User: A tryptophan sits among tyrosines and phenylalanines at a binding site on the C-terminal domain-containing protein NamZ, a bacterial peptidoglycan beta-N-acetylmuramidase. I have a 65-residue minibinder for it.

The target sequence is: MGSIYWYASTCYFEGTALSEGRGTEKPFQIFGHPDLPKNMYAFTPISRDGAKEPKLKDKLCYGWNISGDEAAIVQSIEEKGIQLDWLVEAYKLFPNKEQFFLKPKSGKPTDYFFNKLAGNDDLRQQLMAGKTATEIKANWQPDLQAFKKIRKKYLLYPDFE

The starting binder is: GLNFAKFREFMMQELVKGKLTPEVKKLFFKYIKQMMKLSEDPESEKEYEKAKKLLKKILKLALKQ

Folding the sequences together gives this model.
């Protein structure tokens, strides 16, 4: 369940040069790259069922392991929502910014896989502009209010004040 | 336009607060699995359209009262 709970925060790494943890036991909870600082969490993606050719297969990567107790993960998400701090920090630490986002075969900026994960180009632009996770999420507030209105129709319990 | 990042934020908040009906929860997990499958073939229009259809189905259930 940890990979499902963390997916909304860490799925964006699939659109970057970093491993998102496919080829490990904890996809979306372990992420990194060979060019990140060597004092960070070390792991090596390998071929597995469901990830036969994982990104950076057989390469020693450095990054983060945010796996842990499920109740603690749920509590963190309940308190903070999805968390973009690791993505922002990975961009800052990555040596060659030009290579951070995986480029589409078409060469068209609108075809970045990162943008398909986000559903827009705004997140990529905000990351490149040096915005913090807090600043990025502040731009989401109007759309979050629209989604909150929708929940009254699909939830067992009404939204209370 | 539909912002996938904002949608996932909202749905994850509702999931951890226990506020999704069983039907909506099932569809949200299917959507996550489809997005994970898309990563195995990022250029696939077919798999991307499947993810968009699941998202639209969740939203359509939200708009039907």
């Amino acid at each position: 369940m940890g990979s499902i709970y963390w997916y909304a925060s860490t799925c964006y790494f699939e659109g970057t040069a970093l491993s998102e943890g496919r080829g490990t036991e904890k996809p979306f909870q372990i992420f990194g790259h060979p060019d990140l600082p060597k004092n960070m969490y070390a792991f090596t993606p390998i071929s597995r069922d469901g990830a036969k050719e994982p990104k950076l297969k057989d390469k020693l990567c450095y990054g983060w392991n945010i796996s842990g107790d499920e109740a603690a993960i749920v509590q963190s998400i309940e308190e903070k929502g999805i968390q973009l701090d690791w993505l922002v920090e990975a961009y800052k630490l990555f040596p060659n910014k030009e290579q951070f986002f995986l480029k589409p075969k078409s060469g068209k900026p609108t075809d970045y896989f990162f943008n398909k994960l986000a559903g827009n180009d705004d997140l990529r632009q905000q990351l490149m502009a040096g915005k913090t996770a807090t600043e990025i999420k502040a731009n989401w507030q109007p759309d979050l209010q629209a989604f909150k209105k929708i929940r009254k129709k699909y939830l067992l319990y009404p939204d209370f004040e | 336009g539909l912002n996938f990042a904002k949608f996932r934020e909202f749905m994850m908040q509702e999931l951890v607060k226990g506020k999704l009906t069983p039907e909506v929860k099932k569809l949200f997990f299917k959507y996550i699995k489809q997005m994970m499958k898309l990563s195995e073939d990022p250029e696939s229009e077919k798999e991307y359209e499947k993810a968009k259809k699941l998202l639209k189905k969740i939203l359509k259930l939200a708009l039907k009262q």

How does it sit?

Model: All structures and outcomes here are computed rather than measured. The binder's first helix runs past that tryptophan, target W140, and on to target Y5 and I77. Its second helix covers target Y7 and F113, and its third reaches target K116 and F147. Each mutant is built on, and compared with, the best design so far.

User: Would binder L63→A be preferred over the start?

Model: Yes, it is predicted to bind better. In the third helix, leucine has no steady target contact, whereas alanine rests against target Y154. The smaller side chain may let this helix settle closer. The edit is kept.

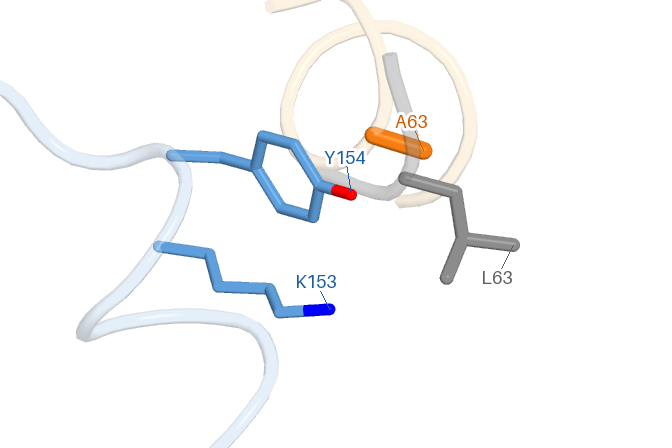
L63→A beside target K153 and Y154, with the old side chain gray, the new one orange and target residues blue. Throughout, dashed lines are the polar contacts of just the one model drawn; some don't hold up in repeat predictions, and the text doesn't count them.

User: Is N3→R with I32→E a gain or a loss?

Model: A predicted loss, so neither is kept. Position 3, in the opening loop, moves from target G119 to N120. Position 32, in the second helix, still meets target Y7, but binder M35 loses that ring. A charge may suit this aromatic patch poorly, though either edit could be responsible.

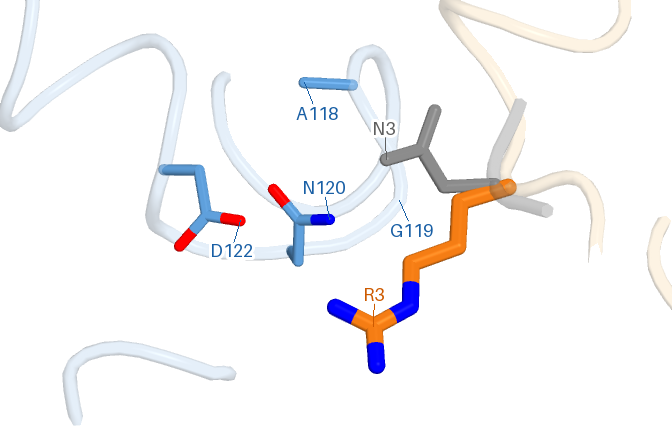
N3→R with target A118, G119, N120 and D122.

User: Can L2→I with A62→I be regarded as beneficial?

Model: No, the pair is predicted to be inconsequential and is dropped. Loop residue L2 lies against target F147, while isoleucine only grazes target Y154 and F160. In the third helix, I62 gains a contact with target R151. The two changes may cancel.

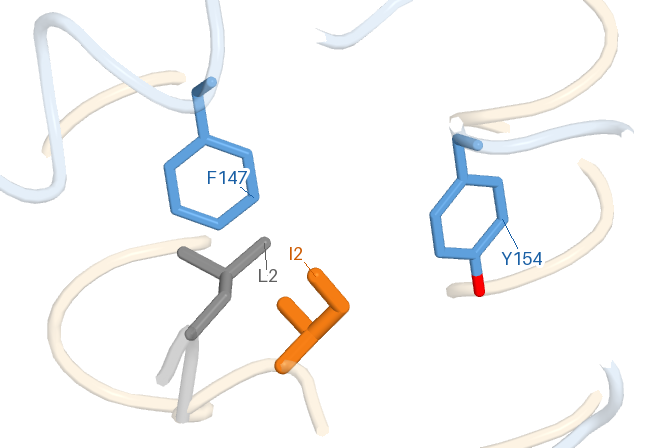
L2→I near target F147 and Y154.

User: Could F7→Y with E45→A boost binding?

Model: No, predicted binding falls, and both are discarded. Tyrosine in the first helix meets target F147 more fully than phenylalanine does. However, alanine in the third helix removes E45's salt bridge to target K116, and binder M12 loses target I77. Those losses may outweigh the aromatic contact.

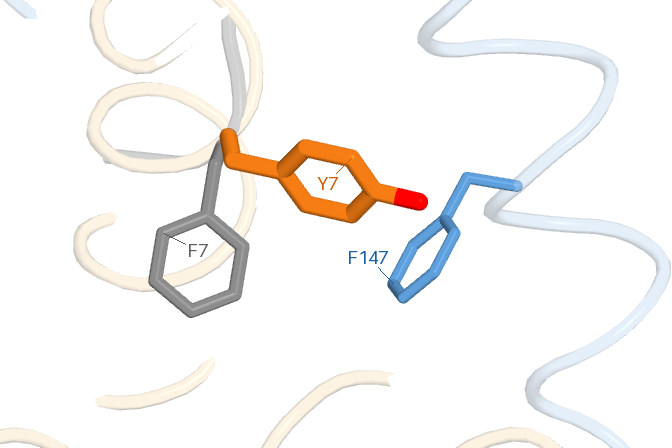
F7→Y beside target F147.

User: Would the Q13→E, I32→V mutant be preferred?

Model: No, the best design so far is predicted to bind better and stays. Neither side chain at 13, in the first helix, holds a steady contact here, and V32 still touches target Y7. Binder F4 and E9 lose hydrogen bonds to the backbone of target A118 and I82, respectively, but the edited positions offer no clear explanation.

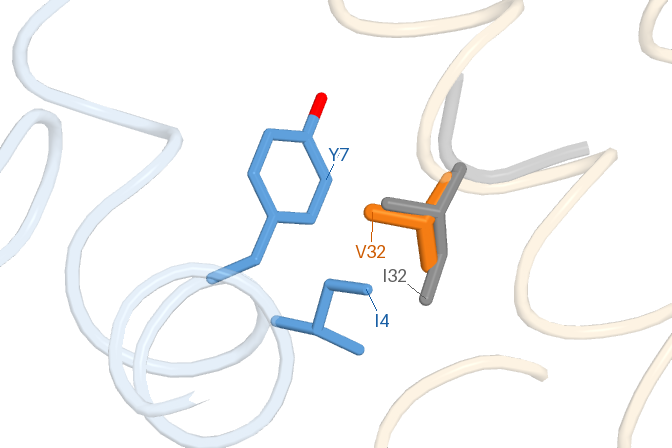
I32→V near target I4 and Y7.

User: Is G1→S a gain or a loss?

Model: A wash in the prediction, so glycine stays. Glycine only brushes target D143, while the serine mutant makes a backbone hydrogen bond to it. A bond at a mobile chain end may be worth little.

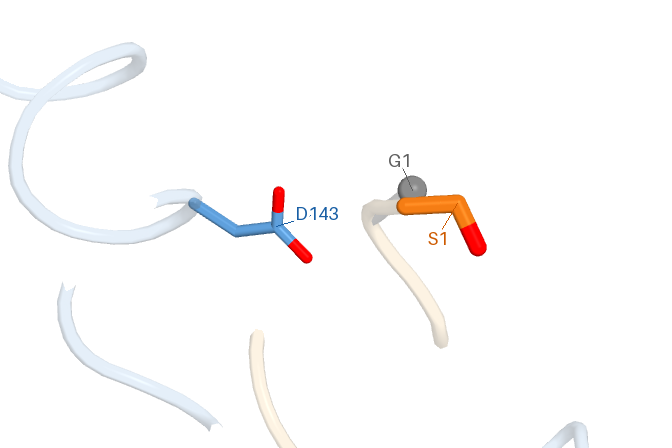
G1→S beside target D143.

User: Is K6→L with V16→A beneficial?

Model: No, it is predicted to be detrimental, and neither first-helix edit is kept. Leucine retains contact with target W140 and D143 and adds L144, but gives up lysine's salt bridge to D143. Alanine still meets target V74, I77 and E78 but no longer reaches Y5. Either loss could matter.

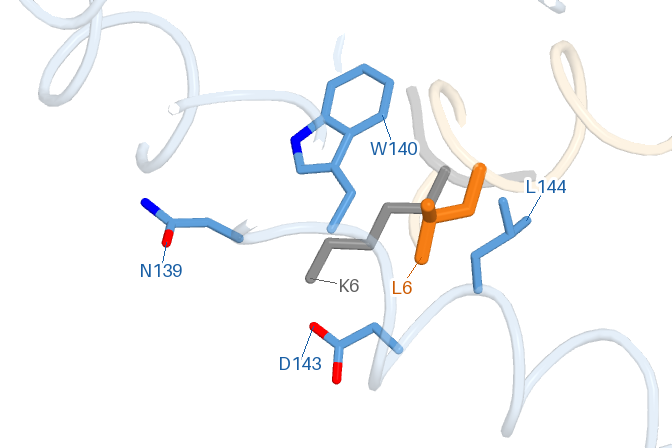
K6→L among target N139, W140, D143 and L144.

User: Could V16→L with Q65→K strengthen binding?

Model: No, predicted binding drops sharply, so both are dropped. L16 touches the same target residues as valine, and the terminal lysine loses only a faint contact with target L155. Farther away, binder A5 loses its backbone hydrogen bond to target A118, and binder E9 leaves target W140. The longer leucine may lever the first helix out of place, though it is not tested alone.

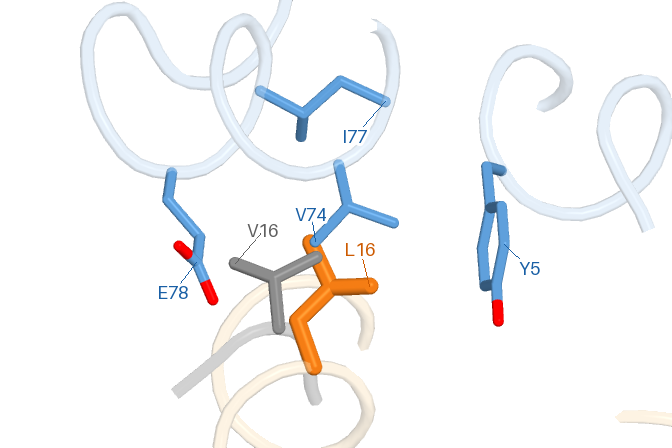
V16→L against target Y5, V74, I77 and E78.

User: Would the L38→F, A62→V mutant be preferred?

Model: Yes, it is predicted to bind better, and both edits carry forward. In the second helix, phenylalanine keeps leucine's contact with target F113 and extends to K116. V62 reaches target R151, which alanine does not, and binder Y48 gains a hydrogen bond to the backbone of target K116. Both edits plausibly add nonpolar contact along long basic side chains, so they share the credit.

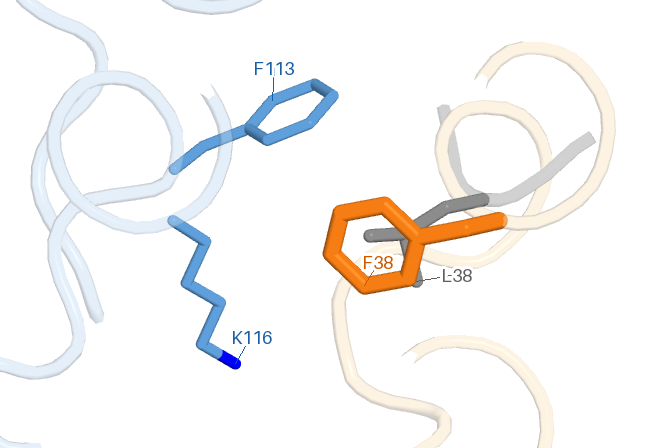
L38→F beside target F113 and K116.

User: Is P42→M a gain or a loss?

Model: A predicted loss, so proline stays. In the loop between the second and third helices, both residues touch target F113, but the backbone hydrogen bond to target K116 disappears with methionine. Proline's ring restricts the backbone and may hold this loop in a suitable shape.

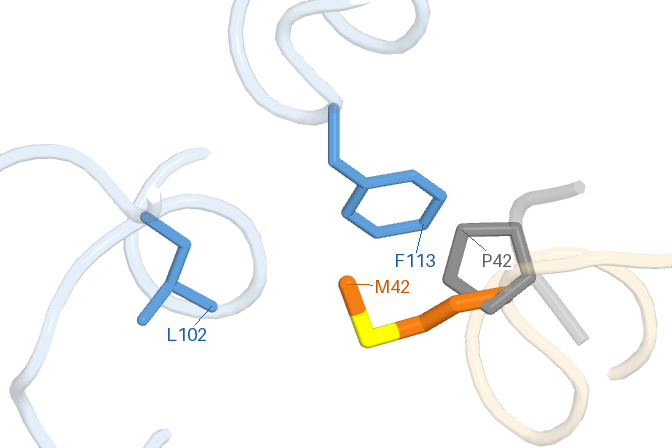
P42→M near target L102 and F113.

User: Can M12→G with A63→V be considered beneficial?

Model: No, it is predicted to be strongly detrimental and is discarded. Methionine spans target Y5, A8 and I77, whereas glycine scarcely reaches I77. Position 63 trades target Y154 for I150, and the binder shifts on the target. Glycine removes a hydrophobic contact and tends to loosen helices, making it a plausible cause, but valine may contribute.

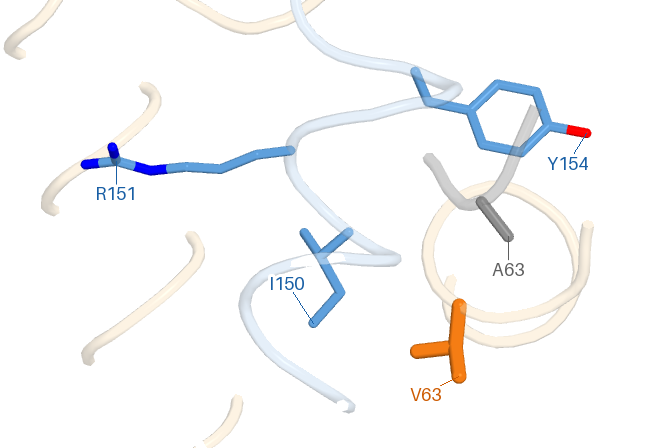
A63→V near target I150, R151 and Y154.

User: Could A5→S with K6→Q boost binding?

Model: Yes, predicted binding improves, and both first-helix edits are kept. Serine retains the backbone-to-backbone bond with target A118 and the contact with W140, while adding hydrogen bonds to target Y12 and the A118 backbone. Glutamine replaces the salt bridge to target D143 with a hydrogen bond, bonds to the W140 backbone and touches L144. The pair seems to satisfy polar groups around the tryptophan while still covering it.

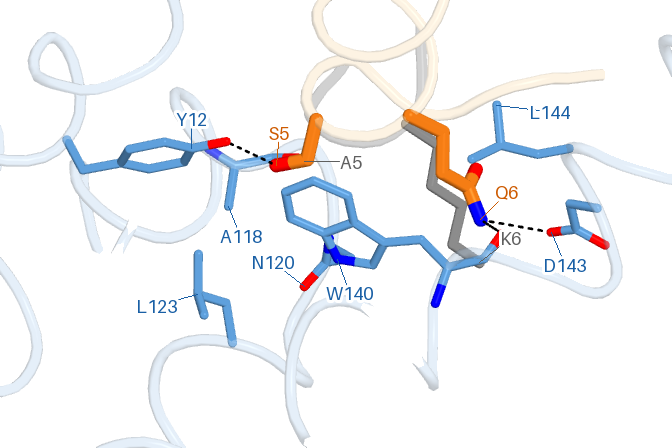
A5→S and K6→Q among target Y12, A118, W140, D143 and L144.

User: Would the S5→T, R8→Y mutant be preferred?

Model: No, the best design so far is predicted to bind better and is retained. Threonine touches target Y12, A118 and W140 without serine's hydrogen bonds. One helical turn along, tyrosine meets target A8 and I82 but lacks arginine's bonds to target Y12 and the L117 backbone. Nonpolar contact apparently fails to replace this network.

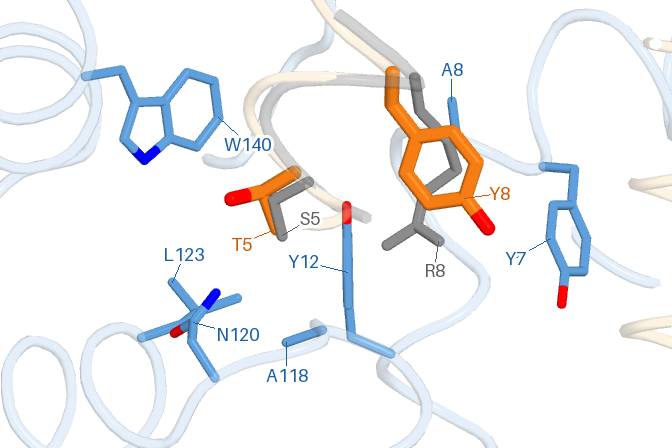
S5→T and R8→Y with target Y7, A8, Y12, A118 and W140.

User: Is P42→F a gain or a loss?

Model: A large predicted loss, so proline remains. Phenylalanine still meets target F113, while binder R8 loses target C11 and binder E9 no longer rests on target I82. The local contact does not explain so large a drop. As with methionine, the loop may need proline's shape or compactness.

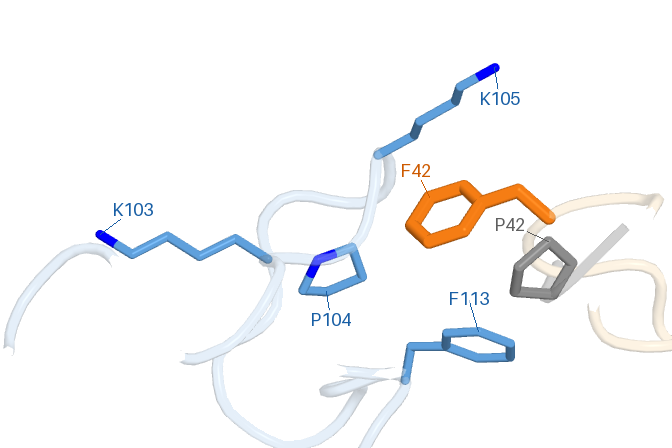
P42→F near target K103, P104, K105 and F113.

User: Is R8→L with M35→W beneficial?

Model: No, it is predicted to be very detrimental, and neither is kept. Leucine touches only target A8 and cannot make arginine's hydrogen bonds. In the second helix, tryptophan adds target F113 and K116 to methionine's Y7 and L117, yet binder S5 and Y48 each lose a bond to the target backbone. Lost polar contacts, crowding or both may be responsible.

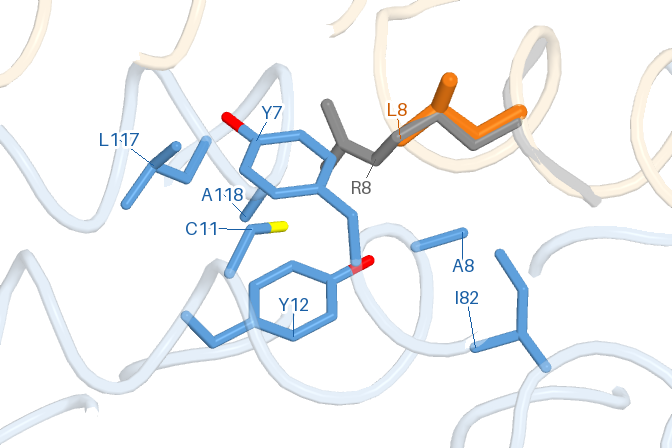
R8→L among target A8, C11, Y12 and L117.

User: Could F4→Y with F10→A improve binding?

Model: No, predicted binding weakens, and both first-helix edits are dropped. Y4 sits more firmly on target A118 and G119 and gains a backbone bond to A118, though binder S5 loses one of its bonds there. Alanine at 10 keeps only target F147, giving up K148 and R151. Removing that broad ring may cost more than tyrosine adds.

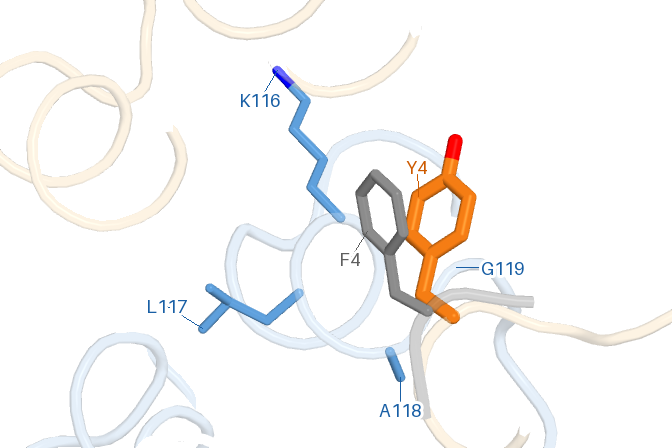
F4→Y beside target K116, L117, A118 and G119.

User: Would R8→Y alone be preferred?

Model: No, the best design so far is predicted to bind better, so arginine stays. Tyrosine again meets target A8 and I82 while losing C11 and the hydrogen bonds to Y12 and L117. Binder S5 also loses its bonds to target A118. This edit is thus harmful by itself in the prediction, and all three mutants lacking R8 fit a need for its long, hydrogen-donating side chain.

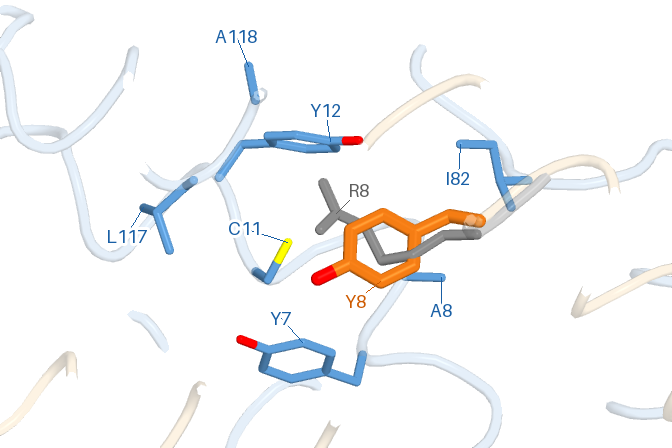
R8→Y among target A8, C11, Y12, I82 and L117.

User: Which design is best overall?

Model: The one carrying A5→S, K6→Q, L38→F, A62→V and L63→A. It is predicted to bind far better than the start, with a confidently modelled interface.

Its sequence is: GLNFSQFREFMMQELVKGKLTPEVKKLFFKYIKQMMKFSEDPESEKEYEKAKKLLKKILKLVAKQ

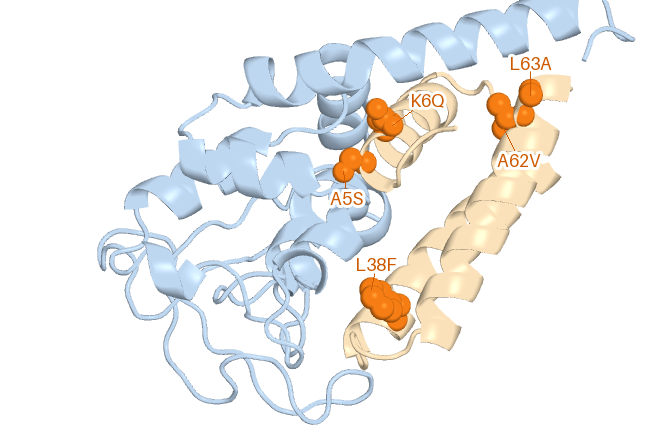
The final complex, with the target pale blue, the binder pale orange and side chains that differ from the start as orange spheres.

User: What does this target want from a binder?

Model: The predictions favor a first helix that hydrogen-bonds to target Y12, L117, A118, W140 and D143, using a small hydroxyl at binder position 5, an amide at 6 and arginine at 8. Binder E9 and E14 add salt bridges to target K137 and R151. Around these, they favor an aromatic ring at 10 over target F147, and methionine at 12 and valine at 16 against target Y5 and I77.

Elsewhere they favor hydrophobic side chains at binder 32 and 35 on target Y7, phenylalanine at 38 and proline at 42 on target F113, and compact residues at 62 and 63 near target F147 and R151.

The clearest things to avoid are replacing binder R8 with tyrosine and P42 with a bulky residue. Trimming positions 10 or 12, resizing 16 and enlarging 35 also look unfavorable, though those edits come only in pairs. Extra contact at one position often fails to improve predicted binding when hydrogen bonds are lost elsewhere.